Mutations in a nanobody designed against a glyoxalase-like domain

The target is a glyoxalase-like domain-containing protein from Candidatus Bathyarchaeota archaeon.

Target sequence: MSYRLSDNINIETPNLEEAVQFYSEVLGLRIAEMGNNWAKFDTGKLNLYISRGRTLGPITEFHVEDIEKAKNRLMEKGCTVVRWEGKGKPCYIRDPFGFVFNLWEV

Starting nanobody, numbered sequentially along the chain: QWQLVESGGGLVQAGGSLRLSCTASGFTVSDYAIGWYRQTAGNEREWVAFISPGGFTFYADSVKGRFTISRDNAKNTVYLQMNSLKPEDTAVYYCATEYSVDDGSYRPKLYWGQGTPVTVSS

The two are predicted to dock like this:
């Protein structure tokens, strides 16, 4: 089972519009794309997403070939599933140290 | 079928103005975020302006103070008013929206119109 760190990072906030303004105008990050409940910033080094939700993050991301097997193995290793709504949606895992990352099947 | 159609592009002298239109069919434009993007040959699309369903607007630094995005719900259309045009604004302009209304994912797809070319001559 291989876990490959992606160049995507997400943060969640209920205050999406204010956060987009802060990261673009104060921190100077370039907005690449925006949708109803998310914005993507292309920082030149990584893609930062800001999504509407509860305050959570930063959320790193690992690409896997089989998300069900990857998720189950992580639970055997002391992780917990924080959010899982099926393929094509976030699969948030909390590691044994309290940090949250996303699994994405490729 | 959902569709976005851009119009209003053309040739204009530097310092001039154009108004682009993005007309939606198959969905109500005020229910979705609509963004304007532009692209020159050999480059990635560049975000230009955005209007949220709630009416919040954002602009790229390169166009602030010159471009205004607005929405006419009766015509199911989003406009981009482009003033004080510069040769650097020469591009094909696209509008885009999310196709899905269910957004449990932070990486949903954007769906694009066909584009309208804008040329700003010096």
């Amino acid at each position: 089972m291989s876990y490959r760190l992606s160049d995507n990072i997400n943060i969640e906030t209920p205050n999406l519009e204010e956060a987009v303004q802060f990261y673009s105008e104060v921190l100077g990050l370039r907005i690449a794309e925006m949708g109803n409940n998310w914005a993507k910033f292309d920082t030149g080094k990584l893609n930062l997403y800001i999504s509407r939700g509860r305050t959570l993050g930063p959320i790193t991301e690992f690409h896997v070939e089989d998300i069900e097997k990857a998720k189950n193995r992580l639970m055997e290793k002391g992780c917990t599933v924080v959010r899982w709504e099926g393929k094509g949606k976030p699969c948030y895992i909390r590691d044994p140290f309290g940090f949250v990352f996303n699994l994405w099947e490729v | 079928q959902w569709q976005l159609v851009e119009s209003g592009g053309g040739l204009v002298q530097a310092g001039g103005s154009l108004r682009l239109s993005c007309t939606a069919s198959g969905f109500t434009v005020s229910d979705y975020a609509i963004g304007w993007y532009r692209q020159t040959a050999g480059n990635e699309r560049e975000w230009v302006a955005f209007i949220s369903p709630g009416g919040f607007t954002f602009y790229a630094d390169s166009v602030k103070g010159r471009f205004t995005i607005s929405r006419d719900n009766a015509k199911n259309t989003v406009y981009l008013q482009m003033n004080s045009l510069k040769p650097e604004d020469t591009a094909v302009y696209y509008c885009a929206t999310e196709y899905s209304v269910d957004d449990g994912s932070y990486r949903p797809k954007l769906y694009w119109g066909q584009g309208t070319p804008v040329t700003v001559s010096s």

All structures and changes in binding described here are computed predictions, not laboratory measurements.

1. With F50->M + G104->E + R107->V, the predicted association with the target seems to deteriorate sharply. In the starting binder, F50 of CDR2 rests against target M34 and G35. In CDR3, G104 grazes target K89, while R107 lies against target Y49 and W104 and forms a salt bridge with E61. The mutant cannot be placed reliably, so the loss of aromatic packing and of the salt bridge are only plausible causes. The starting sequence remains the working design.

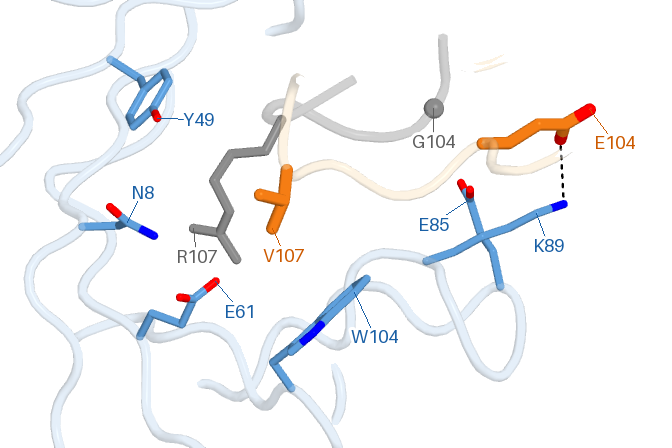
R107->V and G104->E near target Y49, E61, K89 and W104, with old side chains gray, new ones orange and target residues blue. Each close-up shows one of several predicted models, with close polar atoms joined by dashes; a bond that most other predictions lack is treated as absent in the text.

2. Under A33->M, the predicted affinity moves downward. This CDR1 residue keeps its backbone hydrogen bond to target N36, but its packing shifts from target G35 and N36 to M34 and G35. Binder F50 loses contact with target G35, and binder E98 loses its hydrogen bond to target W38. The longer side chain probably crowds its neighbours.

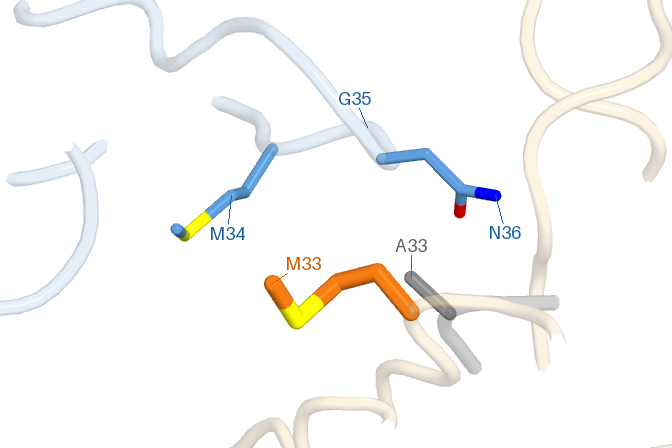
A33->M beside target M34, G35 and N36.

3. The binder bearing L110->I is predicted to underperform the working design. Leucine at this CDR3 position touches target E33 and W38, whereas isoleucine reaches only W38, and binder R107 also loses its packing against target W104. A potential repulsion between binder E44 and target D42 disappears without making up the difference. Since the side chains are isomers, shape is a likelier cause than hydrophobicity.

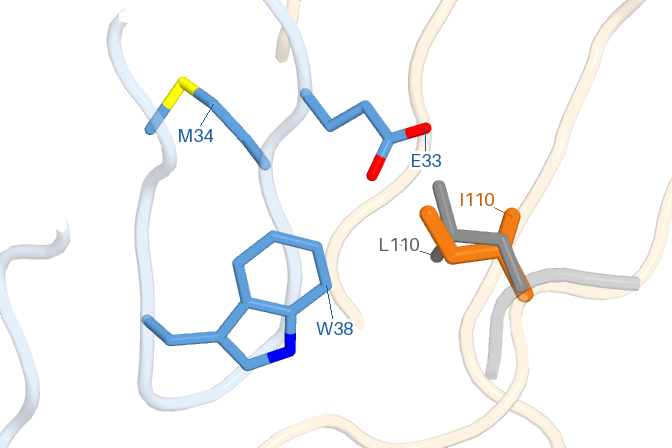
L110->I beside target E33, M34 and W38.

4. With A33->G + F56->R + S105->N, the modelled association seems to improve, and this variant becomes the working design. In CDR2, R56 preserves the phenylalanine's contact with target E17 and adds a salt bridge to E18, a natural match for this acidic stretch of helix. Binder G33 gives up side-chain packing but retains the backbone bond to target N36. In CDR3, N105 brushes target G88, where serine brushed G88 and W104. The salt bridge is an attractive explanation, although its effect is not isolated.

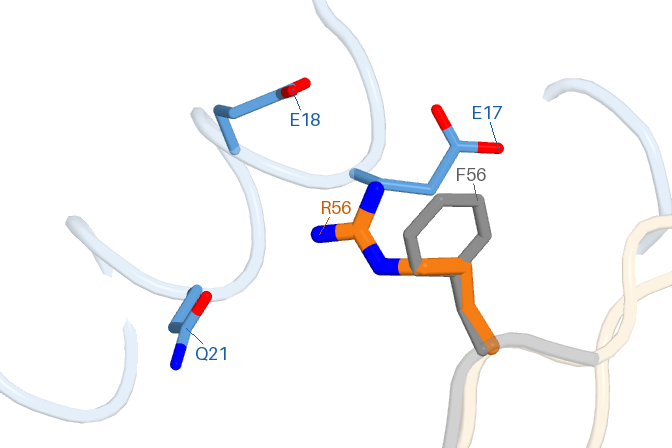
F56->R beside target E17, E18 and Q21.

5. Under P53->L + E98->T + Y106->W, the computed affinity hardly moves, and the mutations are not kept. In CDR2, L53 turns a faint contact with target N36 into packing and a backbone hydrogen bond. In CDR3, T98 still touches target W38 but lacks the glutamate's hydrogen bonds to N36 and W38. Binder W106 leaves target G88 and W104 for a surface including N10, Y49, E61 and P90, and binder G33 loses its bond to target N36. Gains and losses may cancel.

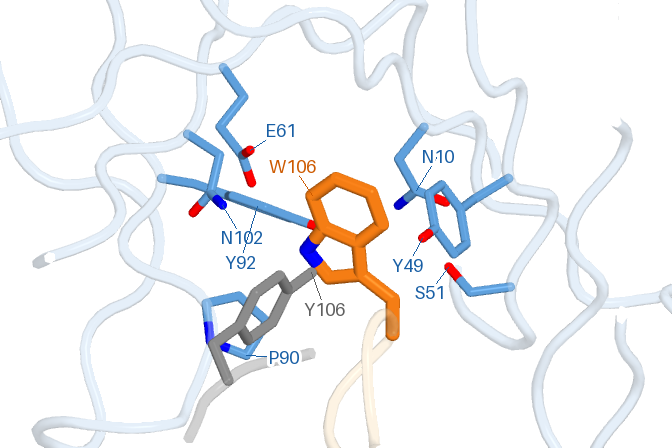
Y106->W near target N10, Y49, E61 and P90, with the old binder superimposed on the new pose.

6. The binder bearing D31->F + Y32->H + F50->R falls far below the working design in the prediction. Beforehand, CDR1 residues D31 and Y32 meet target N36, the former only lightly, and binder F50 covers target M34 and G35. No dependable arrangement emerges for the mutant. Placing a charge against the target's methionine could be costly, but the CDR1 mutations may also contribute.

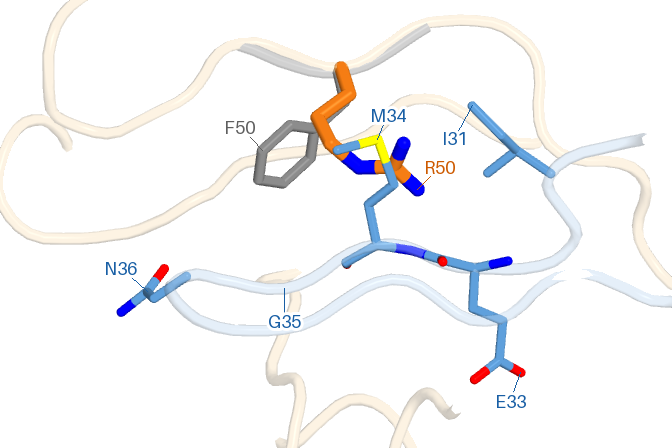
F50->R near target E33, M34 and G35, with the variant superimposed on the earlier pose.

7. With Y32->L + R56->S + Y106->T + R107->L, the predicted association seems to deteriorate. Binder S56 and L107 cannot form the arginines' salt bridges to target E18 and E61, although L107 still meets target W104. Binder L32 only skims target N36, and binder T106 loses the tyrosine's backbone bond to target G88 and most of its contact with G88 and W104. Lost charge pairing, lost aromatic surface or both could be responsible.

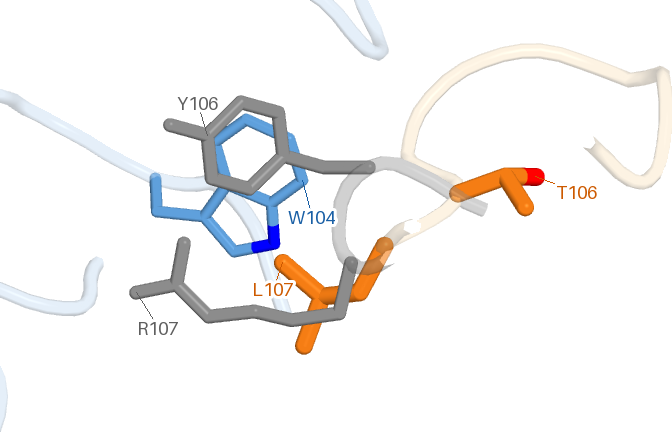
Y106->T and R107->L near target W104, with the old binder superimposed on the new pose.

8. Under V101->I, the predicted affinity stays about level. Valine at this CDR3 position has no lasting contact with the target, and isoleucine only just reaches target N36. Binder N105 gains packing against target W104 without evident benefit, and the working design keeps valine.

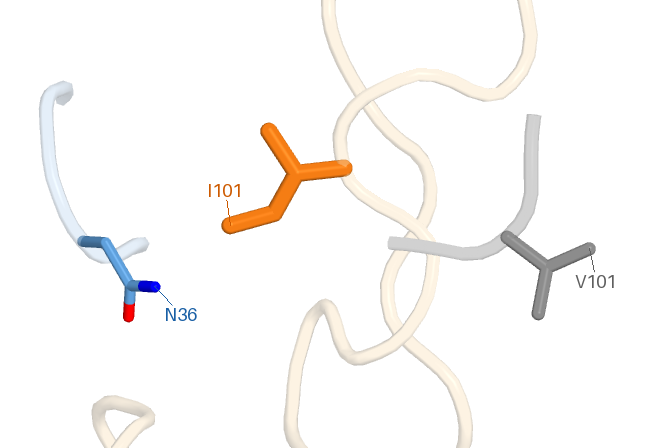
V101->I near target N36, with the old binder superimposed on the new pose.

9. The binder bearing E98->Y + G104->Q + Y106->N + P108->V is predicted to underperform the working design by a wide margin. Binder Y98 exchanges hydrogen bonds to target N36 and W38 for a bond to E33. Binder Q104 and N106 leave the vicinity of target G88, the former for N37 and the latter for W38 and Y49. Binder V108 loses the proline's contact with target W38, and binder L110 parts from target E33 and W38. The binder shifts as a whole, suggesting that this altered CDR3 no longer fits its former seat.

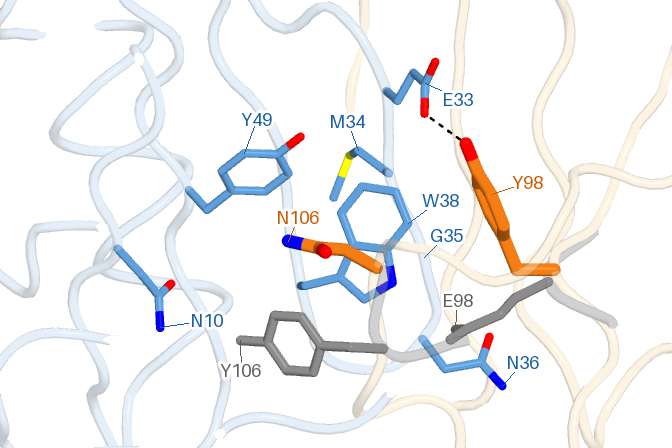
E98->Y and Y106->N near target E33, M34, N36, W38 and Y49.

10. With F50->D + P53->S + R107->H, the modelled association seems to deteriorate greatly. The binder changes position, with D50 touching target M34 but no longer G35, and binder S53 losing the proline's faint contact with target N36. Binder H107 stays against target W104 and replaces the salt bridge to E61 with a hydrogen bond. A small acid in place of the aromatic ring at position 50 is a reasonable suspect, though it is not tested alone.

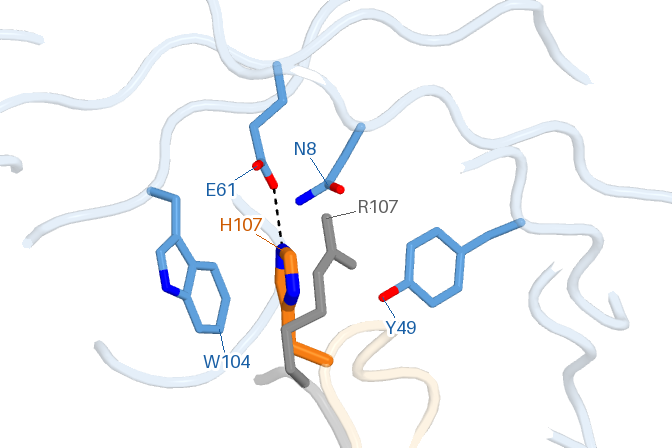
R107->H beside target N8, Y49, E61 and W104.

11. Under G104->T, the computed affinity is essentially unchanged, and the mutation is not retained. Glycine lightly contacts target K87 and G88, and threonine is similarly loose against G88, K89 and P90. Binder Y106 gains a hydrogen bond to target E61, but this brings no clear advantage.

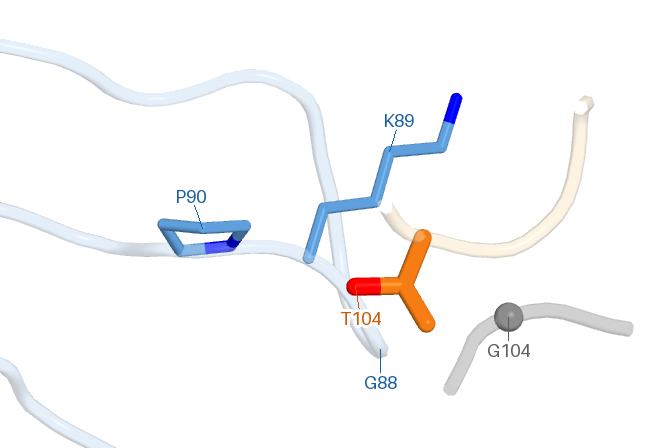
G104->T near target G88, K89 and P90, with the old binder superimposed on the new pose.

12. The binder bearing G54->R is predicted to perform like the working design, which stays as it is. Neither residue at this CDR2 position makes a persistent contact with the target, which probably explains why so large a change in size and charge is tolerated.

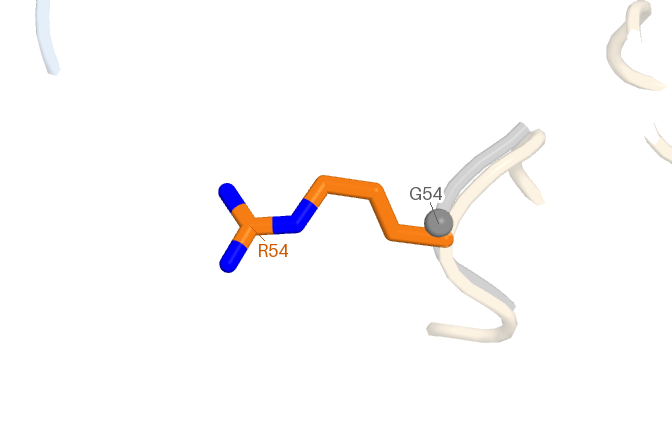
G54->R, with no target residue near enough to be drawn.

13. With Y32->F + G33->Y + F50->M + F58->N, the predicted association seems to deteriorate severely. Binder F32 still meets target N36, and binder Y33 adds packing along target M34 to N36 and a hydrogen bond to E17. However, binder M50 loses target G35, and N58 in CDR2 gives up the ring's packing against target E17, V20 and M34. Binder W47 also loses target M34, and the salt bridge from binder R56 to target E18 breaks. The new contacts apparently cannot replace the aromatic cover around target M34.

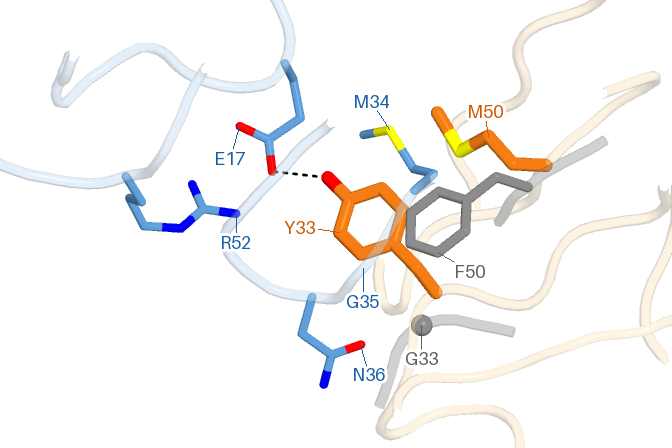
G33->Y and F50->M near target E17, M34, G35 and N36.

14. Under P53->L + G104->P + N105->M, the expected affinity scarcely moves, and the mutations are set aside. Binder L53 again gains packing and a backbone hydrogen bond at target N36, while binder P104 and M105 lose marginal contacts around target G88. As in trial 5, the leucine's added contacts come with no net gain.

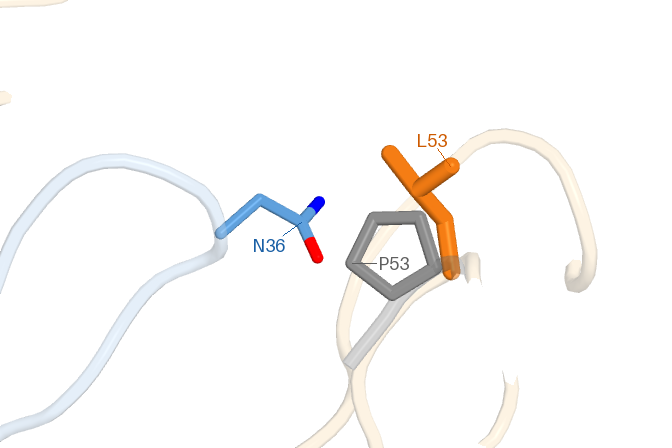
P53->L beside target N36.

15. The binder bearing E98->D is predicted to outperform the working design, and replaces it. Aspartate preserves the hydrogen bonds to target W38 and the backbone of N36, while its packing extends beyond W38 to G35 and N36. Binder P108 also gains contact with target Y49. Because this lone mutation conserves charge, the shorter side chain probably allows a closer fit to the target loop.

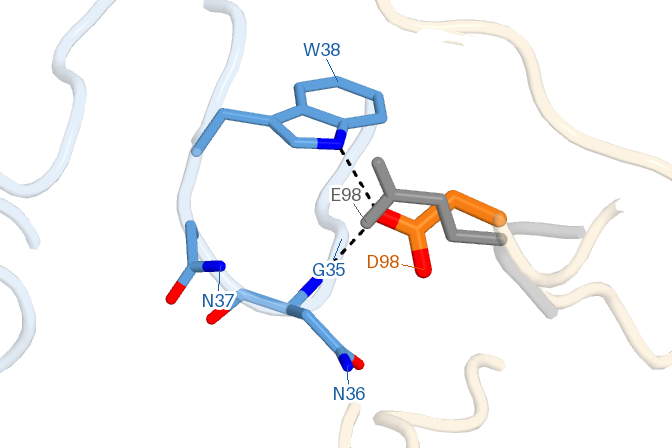
E98->D beside target G35, N36, N37 and W38.

16. With D98->L + N105->Y + L110->K, the computed association seems to deteriorate steeply. Binder L98 touches target N36 but cannot supply the aspartate's hydrogen bonds. Binder K110 trades packing against target E33 and W38 for a salt bridge to E33, and binder Y105 moves from the edge of target G88 to P90 and W38. The binder shifts, and its framework Y37 bonds to target E33 instead of the M34 backbone. The new interactions seem a poor substitute for those lost around target W38.

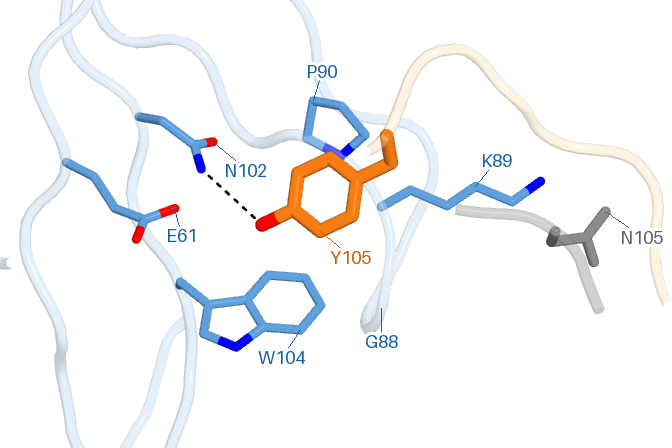
N105->Y near target G88, K89, P90 and W104, with the old binder superimposed on the new pose.

17. Under G54->R + V101->I + R107->H + P108->A, the predicted affinity moves upward, and all these mutations enter the working design. Binder H107 stays against target W104 and meets E61 through packing and a hydrogen bond instead of a salt bridge. Binder A108 surrenders most of the proline's contact with target W38 and Y49, and binder R54 approaches the like charge of target R52. Yet CDR3 gains backbone hydrogen bonds from S100 to target N36 and from I101 and D102 to target N37, plus a salt bridge from D102 to target K89. Removing proline may let the loop settle differently. G54->R and V101->I were each neutral alone in an earlier background, and no single mutation can be credited.

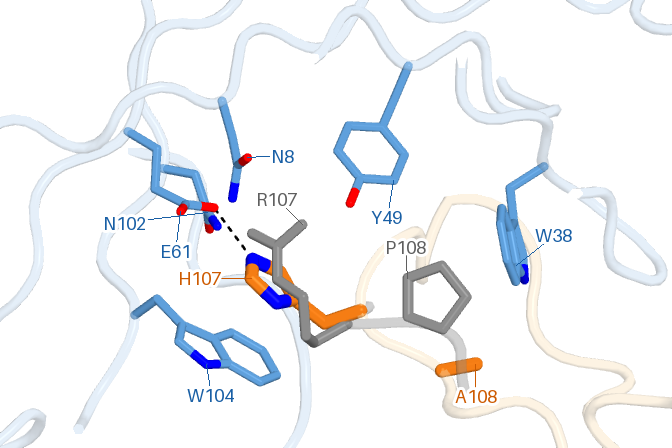
R107->H and P108->A near target W38, Y49, E61 and W104.

18. The binder bearing R56->F + D98->E + N105->S + A108->P is predicted to underperform the working design. Each mutation restores a starting residue. Binder F56 lies against the target helix but lacks the salt bridge to E18 and the hydrogen bond to Q21. Binder E98 keeps its hydrogen bonds but loses target G35, while binder S105 bonds to the backbone of target G88 and binder P108 regains target W38. The decline agrees with trials 4, 15 and 17, without showing which reversal matters most.

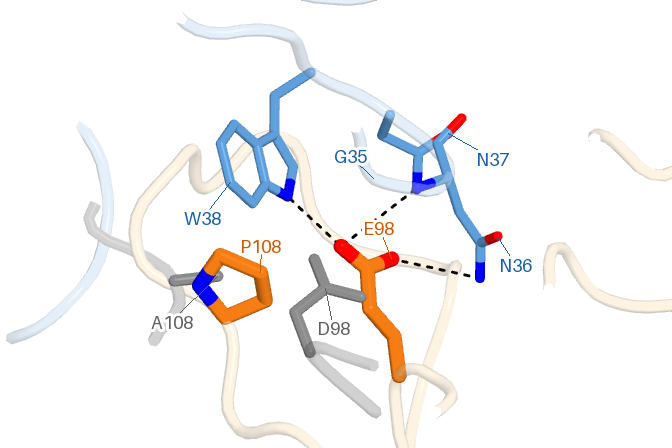
D98->E and A108->P near target G35, N36, N37 and W38.

The best design overall comes from trial 17 and is predicted to bind far better than the starting nanobody. It carries A33->G + G54->R + F56->R + E98->D + V101->I + S105->N + R107->H + P108->A.

Final sequence: QWQLVESGGGLVQAGGSLRLSCTASGFTVSDYGIGWYRQTAGNEREWVAFISPRGRTFYADSVKGRFTISRDNAKNTVYLQMNSLKPEDTAVYYCATDYSIDDGNYHAKLYWGQGTPVTVSS

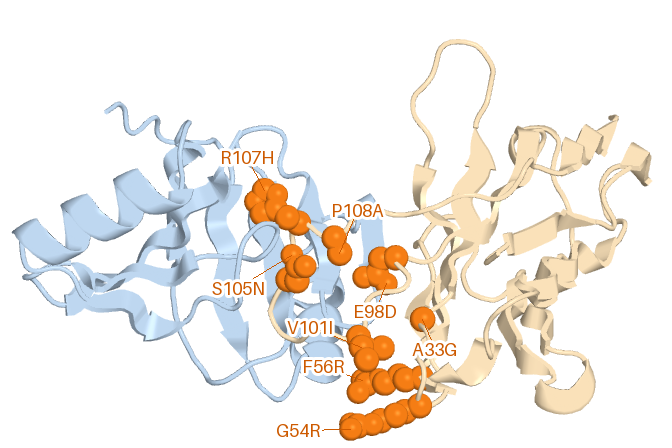
The final complex, with the target pale blue, the binder pale orange and side chains that differ from the start shown as orange spheres.

The predictions favor a binder that fits closely around target residues I31 to W38. Binder W47, F50 and F58 provide aromatic cover for target M34, whose backbone bonds to binder Y37. Single mutations give the clearest guidance on the binder: a small residue over methionine at 33, aspartate over glutamate at 98 to meet target N36 and W38, and leucine over isoleucine at 110.

Around this core, the predictions favor polar partners for the target's glutamates: binder R56 for E18, framework K64 for E25 (never varied), and arginine or histidine at binder position 107 for E61. Combined mutations suggest keeping an aromatic residue at 106 and a CDR3 whose backbone can reach target N36 and N37. Binder positions 54, 101 and 104 tolerate the single substitutions tried. The changes to avoid are bulk at 33, large hydrophobic residues at 98 and replacement of F50 or L110. Every variant lacking F50 fares far worse in prediction, although each also carries other mutations.